The target is a transcriptional antiterminator from Shewanellaceae, or possibly one domain of it.

Target sequence: MMTPYQPISCSLYDQIELACIKGKTIKIELLDGSEITAVPKTTETHSDKNEYLVLTNAEQEVSIRLDLIAMLHFCL

Starting nanobody, numbered sequentially along the chain: QVQLVESGGGLVQAGGSLRLSCAASGRSLSSYAMAWFRQAPGKEREFVAAVSKNGLVTYADSVKGRFTISRDNAKNTVFLQMNSLKPEDTAVYYCAASSGGLLPRGVDEVDYWGQGTQVTVSS

Modelled complex:
Amino acid sequence: MMTPYQPISCSLYDQIELACIKGKTIKIELLDGSEITAVPKTTETHSDKNEYLVLTNAEQEVSIRLDLIAMLHFCL
Amino acid sequence: QVQLVESGGGLVQAGGSLRLSCAASGRSLSSYAMAWFRQAPGKEREFVAAVSKNGLVTYADSVKGRFTISRDNAKNTVFLQMNSLKPEDTAVYYCAASSGGLLPRGVDEVDYWGQGTQVTVSS
Repeated sequence: MMTPYQPISCSLYDQIELACIKGKTIKIELLDGSEITAVPKTTETHSDKNEYLVLTNAEQEVSIRLDLIAMLHFCL
Repeated sequence: QVQLVESGGGLVQAGGSLRLSCAASGRSLSSYAMAWFRQAPGKEREFVAAVSKNGLVTYADSVKGRFTISRDNAKNTVFLQMNSLKPEDTAVYYCAASSGGLLPRGVDEVDYWGQGTQVTVSS
């Protein structure tokens, strides 16, 4: 289910920016229903001109295109 | 059984771009993490980039910011867009598929390999 990039809501974008500022472990729900637990670091534009969320997962840096993110869950 | 066939390699001047394609047959790629590795003459095969089943991507430090991996499950194809190419990128590039783990980074994590495509970057 890799589709052309779609703009995400301003609300979701604000949550992503806040999560990067807080720098705590969060749960990220993707559009396909899968989940990732990781520490958000920053957003980046990659050479394909799309925006990505940069994450640390078990000391490994990974990225996910913003429009594949459905929801963030802040762990309390 | 998955068969992987790379294409799009060739000769390019430094600073140029190439787009590699990897077409899969036999099974849908939707169940696999996909990766590109490369091997220069006299060197070991090294990790370049990977994309998980659910779209996570990771890159070797040497290519980050210049290369982009992507997948199109509908076409059963994986791509590597290579920009700002350097002579050091000269190698045979291999498409790889893994059913285990989230993102393969080592050759021992790969279940299926393509035949390779040559990329040569001239100065």

All the structures and binding effects described here come from computation, and none has been measured.

After p.Tyr59Asp/p.Arg105Phe, the binder is predicted to show a large loss in affinity relative to the reference, meaning the best design so far, which for now is the starting nanobody. In that design, Tyr59 in the CDR2 loop just grazes the target's His46, and Arg105 in CDR3 rests against the target's Gln60. The mutant cannot be placed reliably on the target. Either swap could be responsible, and neither is kept.

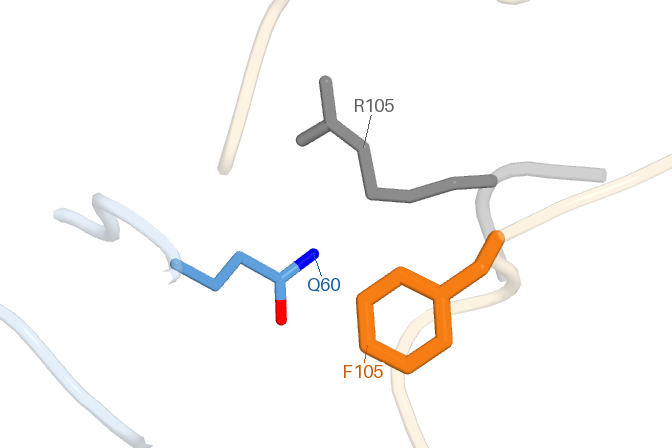
The p.Arg105Phe swap near Gln60, with the mutant laid onto the reference pose, the old side chain in gray, the new one in orange and the target in blue. Only one of the repeated predictions is pictured each time, with dashes for its possible hydrogen bonds; the discussion ignores those that don't recur across predictions.

Given p.Asn54Lys, predicted binding drops sharply. Asn54, in CDR2, leans on the target's Leu30 and hydrogen-bonds to its Ser34, both strand residues. With lysine there, no dependable binding mode emerges. A short, neutral amide can make a polar bond right beside a greasy side chain, whereas lysine probably overshoots the serine and brings an unwelcome charge.

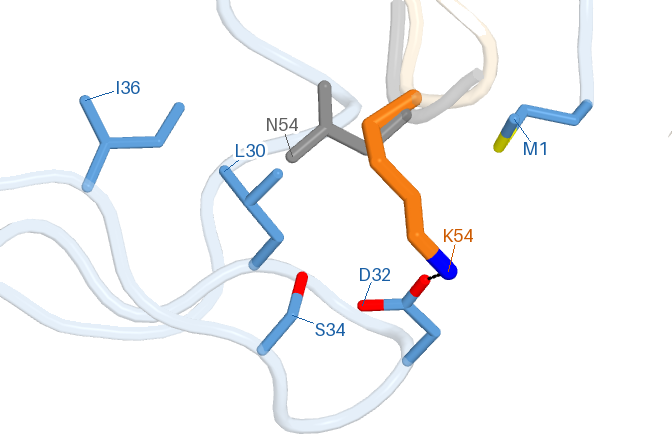
The p.Asn54Lys swap with target residues Met1, Leu30, Asp32, Ser34 and Ile36.

Applied to the reference, p.Tyr59Arg disfavors binding in the model. This time position 59 changes alone, and that is enough to leave the binder's placement uncertain. Tyrosine's faint contact with the target's His46 hardly explains the loss. The ring may instead support the nanobody's own structure around CDR2.

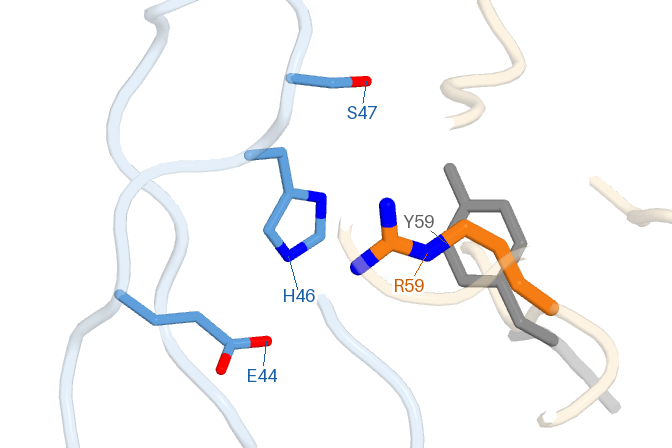
The p.Tyr59Arg swap with target residues Glu44, His46 and Ser47.

In silico, the affinity of the p.Lys53Arg/p.Val110Ile mutant is on par with the reference. Neither position 53 in CDR2 nor position 110 in CDR3 touches the target consistently, before or after. Both swaps also preserve the side chain's character, one positive and the other hydrophobic, so little change makes sense. The reference stays as it is.

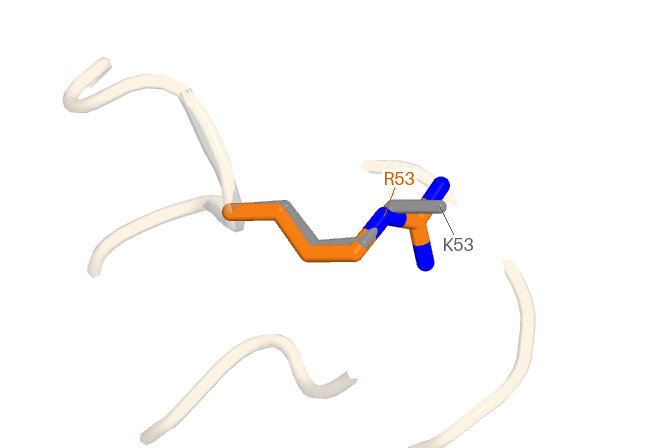
The p.Lys53Arg swap, with no target residue near enough to draw.

With p.Tyr59Leu/p.Leu102His, the binder is expected to lose much of the reference's affinity. In the reference, Tyr59 only brushes the target's His46, and Leu102 in CDR3 only brushes its Asn57. The mutant has no well-defined position on the target. Such light contacts say little about why, and the cost of losing tyrosine cannot be separated from that of adding a more polar histidine.

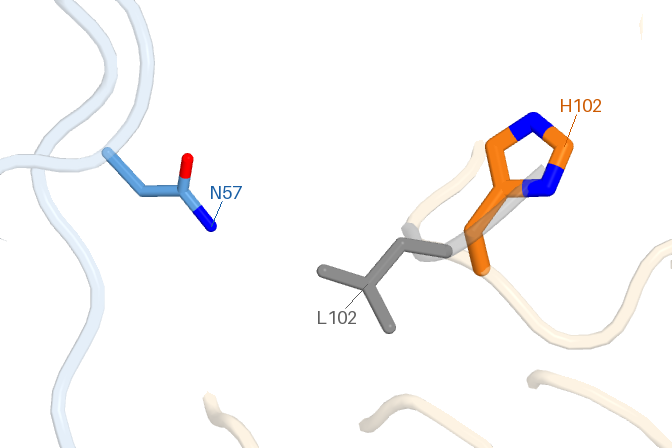
The p.Leu102His swap near the target's Asn57, with the mutant laid onto the reference pose.

Modelled binding drops with p.Leu103Trp. Leu103, in CDR3, sits against Val62 on a target strand. Tryptophan keeps that contact and reaches the target's Gln60 as well, but over in CDR2, the binder's Val57 loses touch with the target's Tyr52. The bulky ring may gain its extra surface by nudging the rest of the binder out of position.

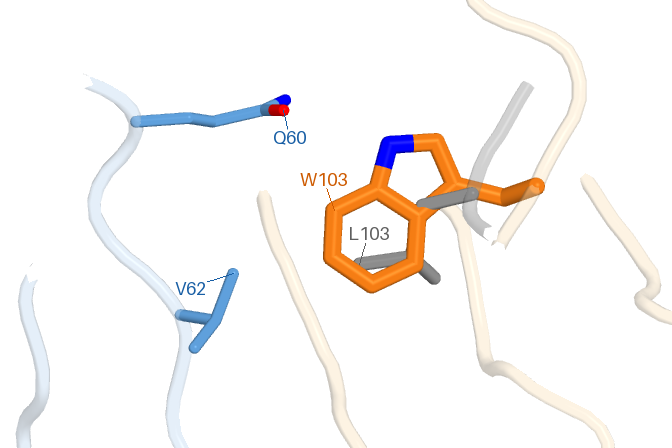
The p.Leu103Trp swap with target residues Gln60 and Val62.

On the reference, p.Gly55Leu/p.Val110Ile is predicted to favor binding. Gly55, in CDR2, has no side chain and merely skims the target's Ser63, Ile64 and Leu68. Leucine settles against Leu68, a helix residue, in a natural hydrophobic pairing. The binder's framework also engages: the Phe67 backbone hydrogen-bonds to the target's Ser47, and Ser70 meets the target's Met2.

Ile110 still makes no steady contact, so Leu55 is the likelier source of the gain, although this mutant does not separate the two. Both swaps are carried into the new reference.

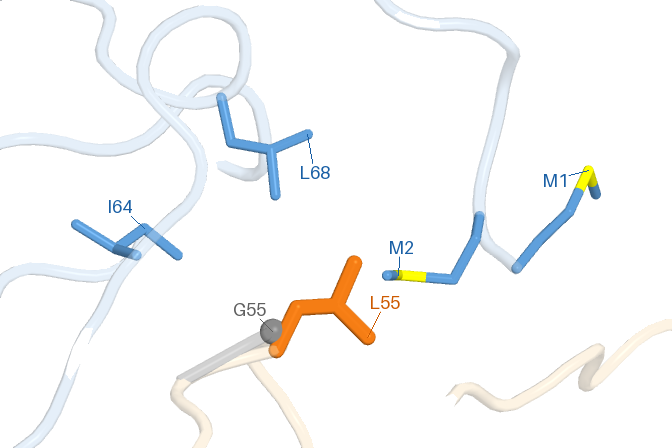
The p.Gly55Leu swap with target residues Met1, Met2, Ile64 and Leu68.

The computed affinity of the p.Leu103Gln mutant falls far below that of the new reference. Glutamine is roughly as large as leucine, but it puts a polar amide where hydrocarbon lay against the target's Val62, and the model no longer settles on a bound arrangement. Valine's side chain offers no hydrogen-bonding partner, so the amide would probably give up water for little in return.

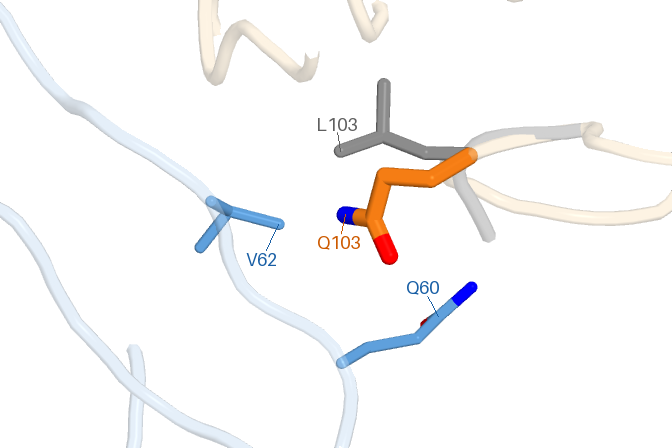
The p.Leu103Gln swap with target residues Gln60 and Val62.

After p.Leu55Ala/p.Thr58Ser, the binder shows a predicted loss in affinity. Both swaps trim CDR2. Alanine only grazes the target's Leu68, where leucine fitted snugly, and serine fails to keep Thr58's hydrogen bond to the backbone of the target's Glu61, despite having a hydroxyl of its own. The recently gained framework contacts with the target's Ser47 and Met2 vanish too. Each swap gives something up, so the blame cannot be assigned to just one.

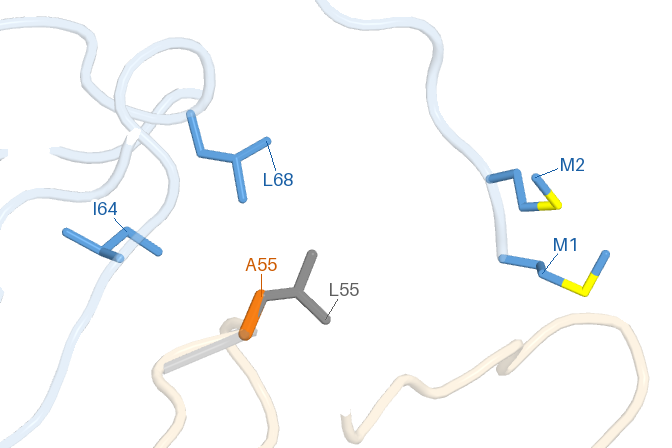
The p.Leu55Ala swap with target residues Met1, Met2, Ile64 and Leu68.

Given p.Val57Ser, expected binding drops steeply. The binder's Val57 does two jobs in CDR2: it nestles against the target's Tyr52 and Ser63, and it makes a backbone-to-backbone hydrogen bond with Ser63. Serine could in principle make the same bond, yet the mutant finds no convincing fit. Valine likely helps both by covering the aromatic ring and by favoring an extended backbone that lines up with the target's strand.

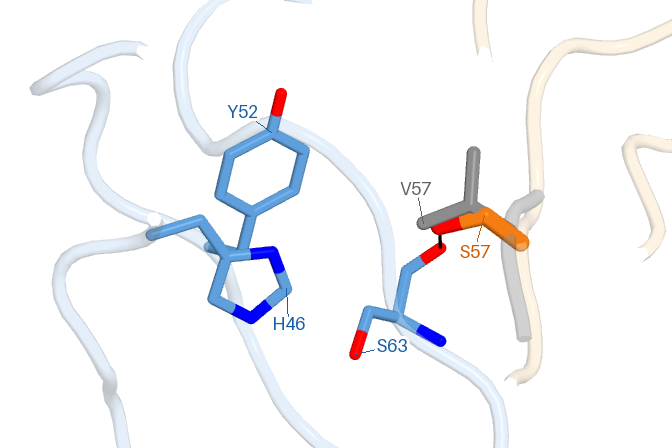
The p.Val57Ser swap with target residues His46, Tyr52 and Ser63.

Applied to the reference, p.Leu55Val strongly disfavors predicted binding. Leucine reaches the target's Leu68, while with valine the whole docking becomes uncertain. Being hydrophobic is evidently not enough here. Size alone is no explanation either, since the designs with glycine or alanine still dock. Valine branches right next to the backbone, which may strain this part of CDR2 while leaving it short of Leu68.

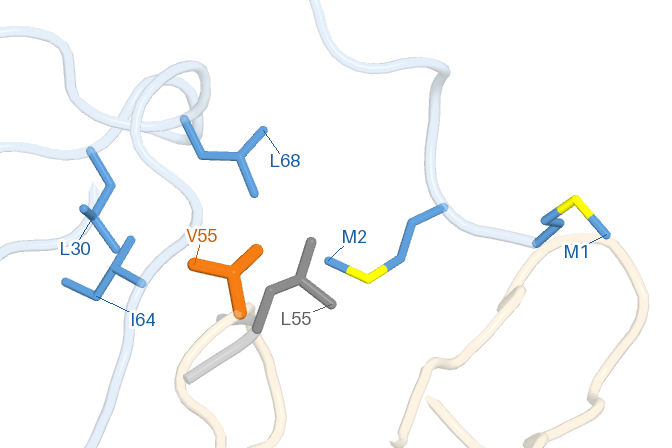
The p.Leu55Val swap with target residues Met1, Met2, Leu30, Ile64 and Leu68.

In silico, affinity declines with p.Leu103Trp, now tried on the reference that carries Leu55 and Ile110. Where leucine touches the target's Val62, tryptophan touches both Val62 and Gln60 and hydrogen-bonds to the latter. The binder's Thr58 also picks up Val62. These added contacts do not explain the decline, but tryptophan has now fared worse on two backgrounds, which suggests its bulk carries a cost.

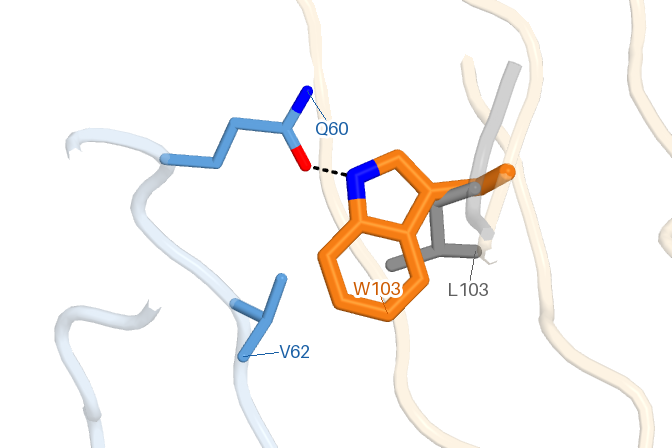
The p.Leu103Trp swap on the updated reference, with target residues Gln60 and Val62.

With p.Leu103Lys, the binder is predicted to suffer a large loss in affinity. Leucine's nonpolar contact with the target's Val62 gives way to a complex too uncertain to interpret. The target's Glu61 is next in the sequence, but neighboring side chains on a strand point in opposite directions, so it need not be available for a salt bridge. As with glutamine, a polar tip seems poorly suited to this spot.

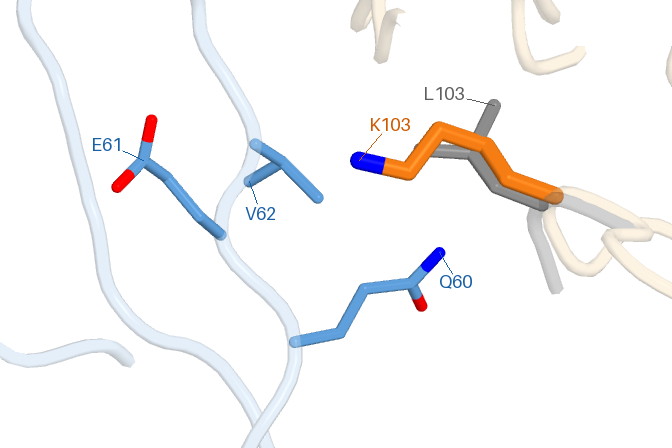
The p.Leu103Lys swap near the target's Gln60, Glu61 and Val62, with the mutant laid onto the reference pose.

Computed binding drops heavily given p.Tyr59Thr/p.Leu103Thr. Small, polar threonines replace both the ring that skims the target's His46 and the leucine that lies on its Val62, and no trustworthy complex results. Each position has already proved sensitive when changed alone, so either swap or both could be at fault.

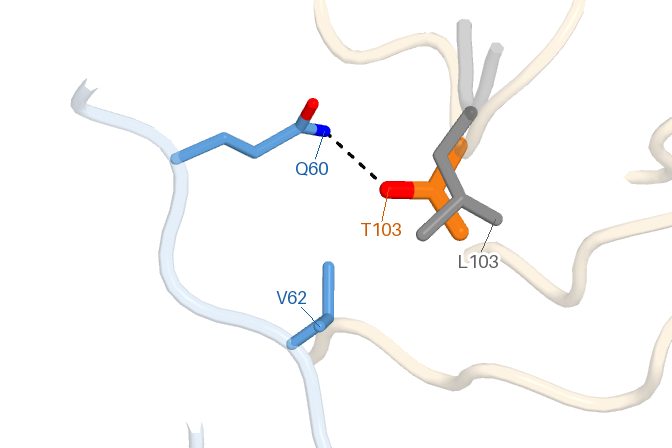
The p.Leu103Thr swap with target residues Gln60 and Val62.

Made on the reference, p.Leu103Val favors binding in the model. Valine gives up leucine's contact with the target's Val62, and a backbone hydrogen bond forms between position 103 and the target's Gln60. Other parts of the binder close in: Thr58 meets Val62, Leu102 presses against the target's Asn57, and Lys64 in the framework gains a salt bridge to the target's Glu44.

A smaller side chain that is still nonpolar plausibly lets CDR3 sit closer, which would also fit the poor showing of bulky and polar residues here. Val103 joins Leu55 and Ile110 in the reference.

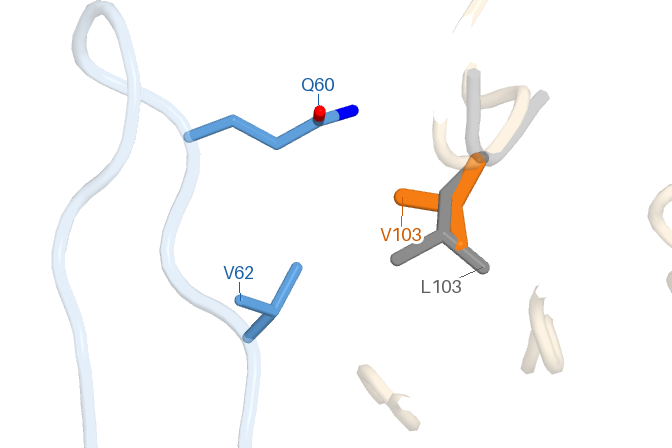
The p.Leu103Val swap with target residues Gln60 and Val62.

The p.Leu56Arg mutant's predicted affinity declines sharply relative to this reference. Leu56, in CDR2, is tucked among the target's Ile36, Val62 and Ile64, a hydrophobic patch on its strands. With arginine, the model cannot seat the binder with any certainty. Burying a long, charged side chain among residues that cannot offset the charge is likely to be very costly.

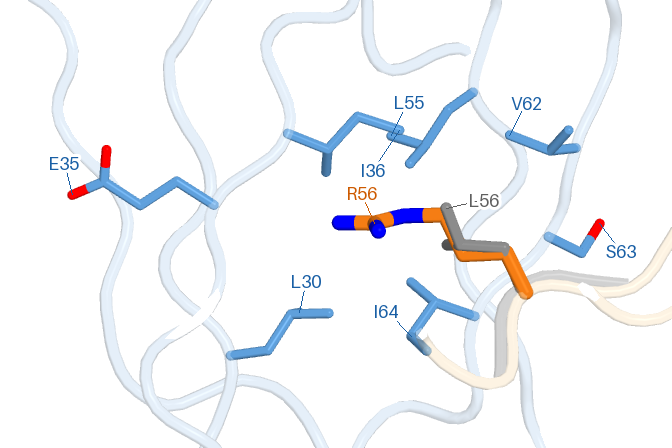
The p.Leu56Arg swap laid onto the reference pose, with target residues including Leu30, Ile36, Val62 and Ile64.

After p.Leu102Ser, the binder is expected to show a loss in affinity. Leu102 began as a marginal contact, but in the current reference it lies across the target's Ile36, Asn57 and Val62, sharing part of the patch that Leu56 covers. Serine keeps none of this and only brushes the target's Gln60. It appears too small and polar to shield that surface.

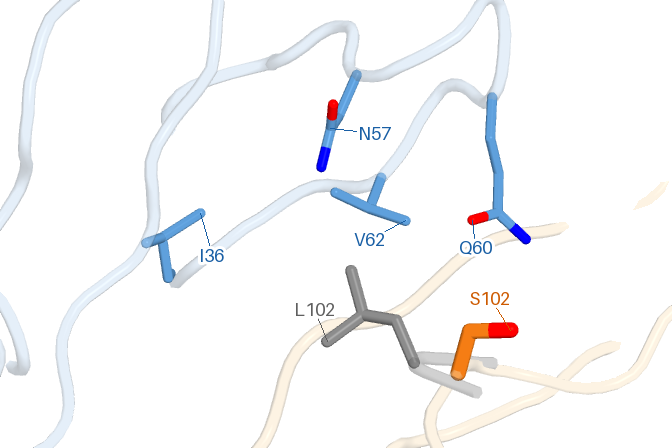
The p.Leu102Ser swap with target residues Ile36, Asn57, Gln60 and Val62.

Given p.Asn54Thr/p.Leu55Phe, modelled binding drops a long way. Threonine loses asparagine's hydrogen bond to the target's Ser34 and its close fit against Leu30. Phenylalanine still meets the target's Leu68, but not Met2, which leucine also reaches in this reference. The binder's Leu102 comes away from the target's Ile36 as well. The two neighboring swaps may reshape CDR2 together, and their separate effects are unknown.

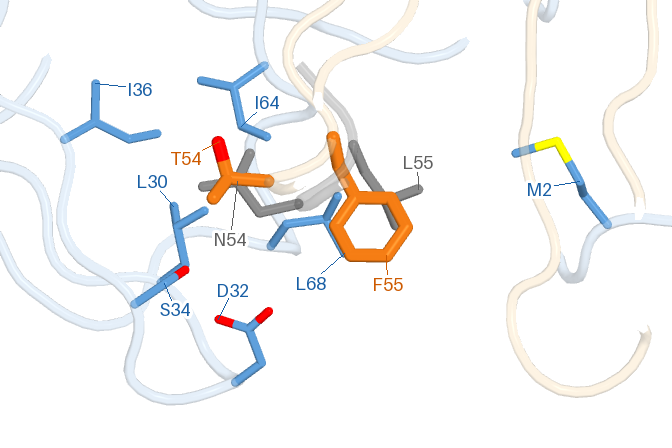
The p.Asn54Thr/p.Leu55Phe swaps with target residues including Met2, Leu30, Ser34 and Leu68.

Applied to the reference, p.Leu56Met/p.Val103Phe is predicted to strongly disfavor binding. Methionine holds on to the target's Ile36 and Ile64 but loses Val62. Phenylalanine lies against the target's Gln60 and Val62, without the backbone hydrogen bond seen with valine. The binder's Leu102 parts from the target's Ile36 and Asn57, and Phe67 loses its bond to Ser47. Crowding at position 103 would echo the tryptophan mutants, but methionine's different shape may contribute too.

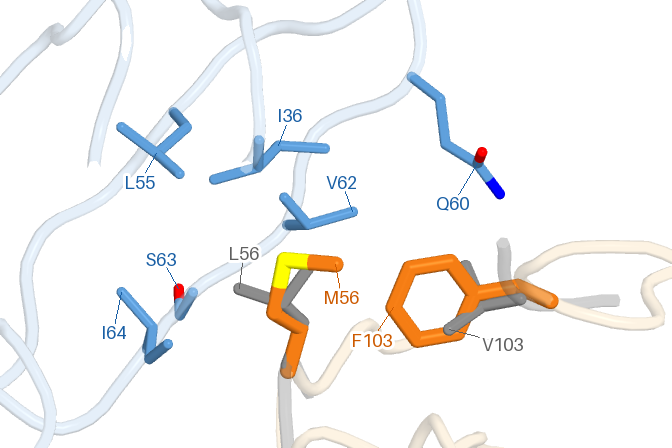
The p.Leu56Met/p.Val103Phe swaps with target residues including Ile36, Gln60, Val62 and Ile64.

The best design overall is therefore p.Gly55Leu/p.Leu103Val/p.Val110Ile. It is predicted to bind far better than the starting nanobody, though its modelled interface carries only moderate confidence.

Final sequence: QVQLVESGGGLVQAGGSLRLSCAASGRSLSSYAMAWFRQAPGKEREFVAAVSKNLLVTYADSVKGRFTISRDNAKNTVFLQMNSLKPEDTAVYYCAASSGGLVPRGVDEIDYWGQGTQVTVSS

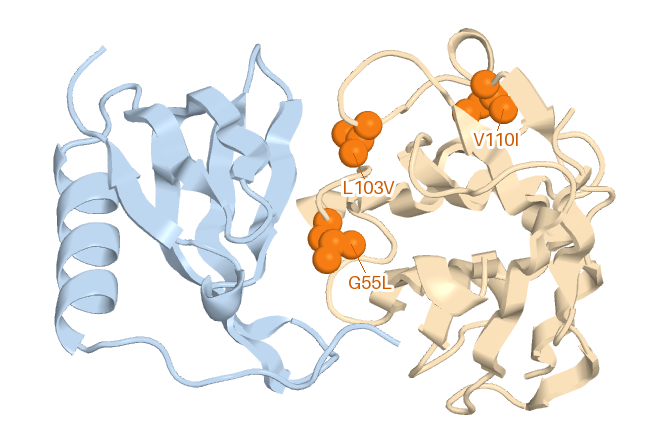
The final complex, with the target in pale blue, the binder in pale orange and the side chains that differ from the start as orange spheres.

For this target, the predictions favor an interface built around CDR2, with closely fitting aliphatic side chains. That means leucine at 55 against the target's Met2 and Leu68, leucine at 56 on its Ile36, Val62 and Ile64, and valine at 57 against its Tyr52, with the backbone bonded to Ser63. Short polar residues flank them, Asn54 bonding to the target's Ser34 and Thr58 to the backbone of its Glu61. In CDR3, the preference is for leucine at 102 to extend the hydrophobic cover and a compact, nonpolar valine at 103, whose backbone bonds to the target's Gln60.

The binder's framework adds modelled support that no swap tests directly. Lys64 pairs with the target's Glu44 and Glu61, Phe67 and Thr68 bond to its Ser47, and Ser70 and Asp72 meet its N-terminal methionines.

The predictions argue against long, charged side chains at 54 and 56, valine at 55, serine at 57 or 102, and polar residues or large rings at 103. They also favor keeping Tyr59, since every mutant that replaces it fares worse, even though it makes so little contact with the target.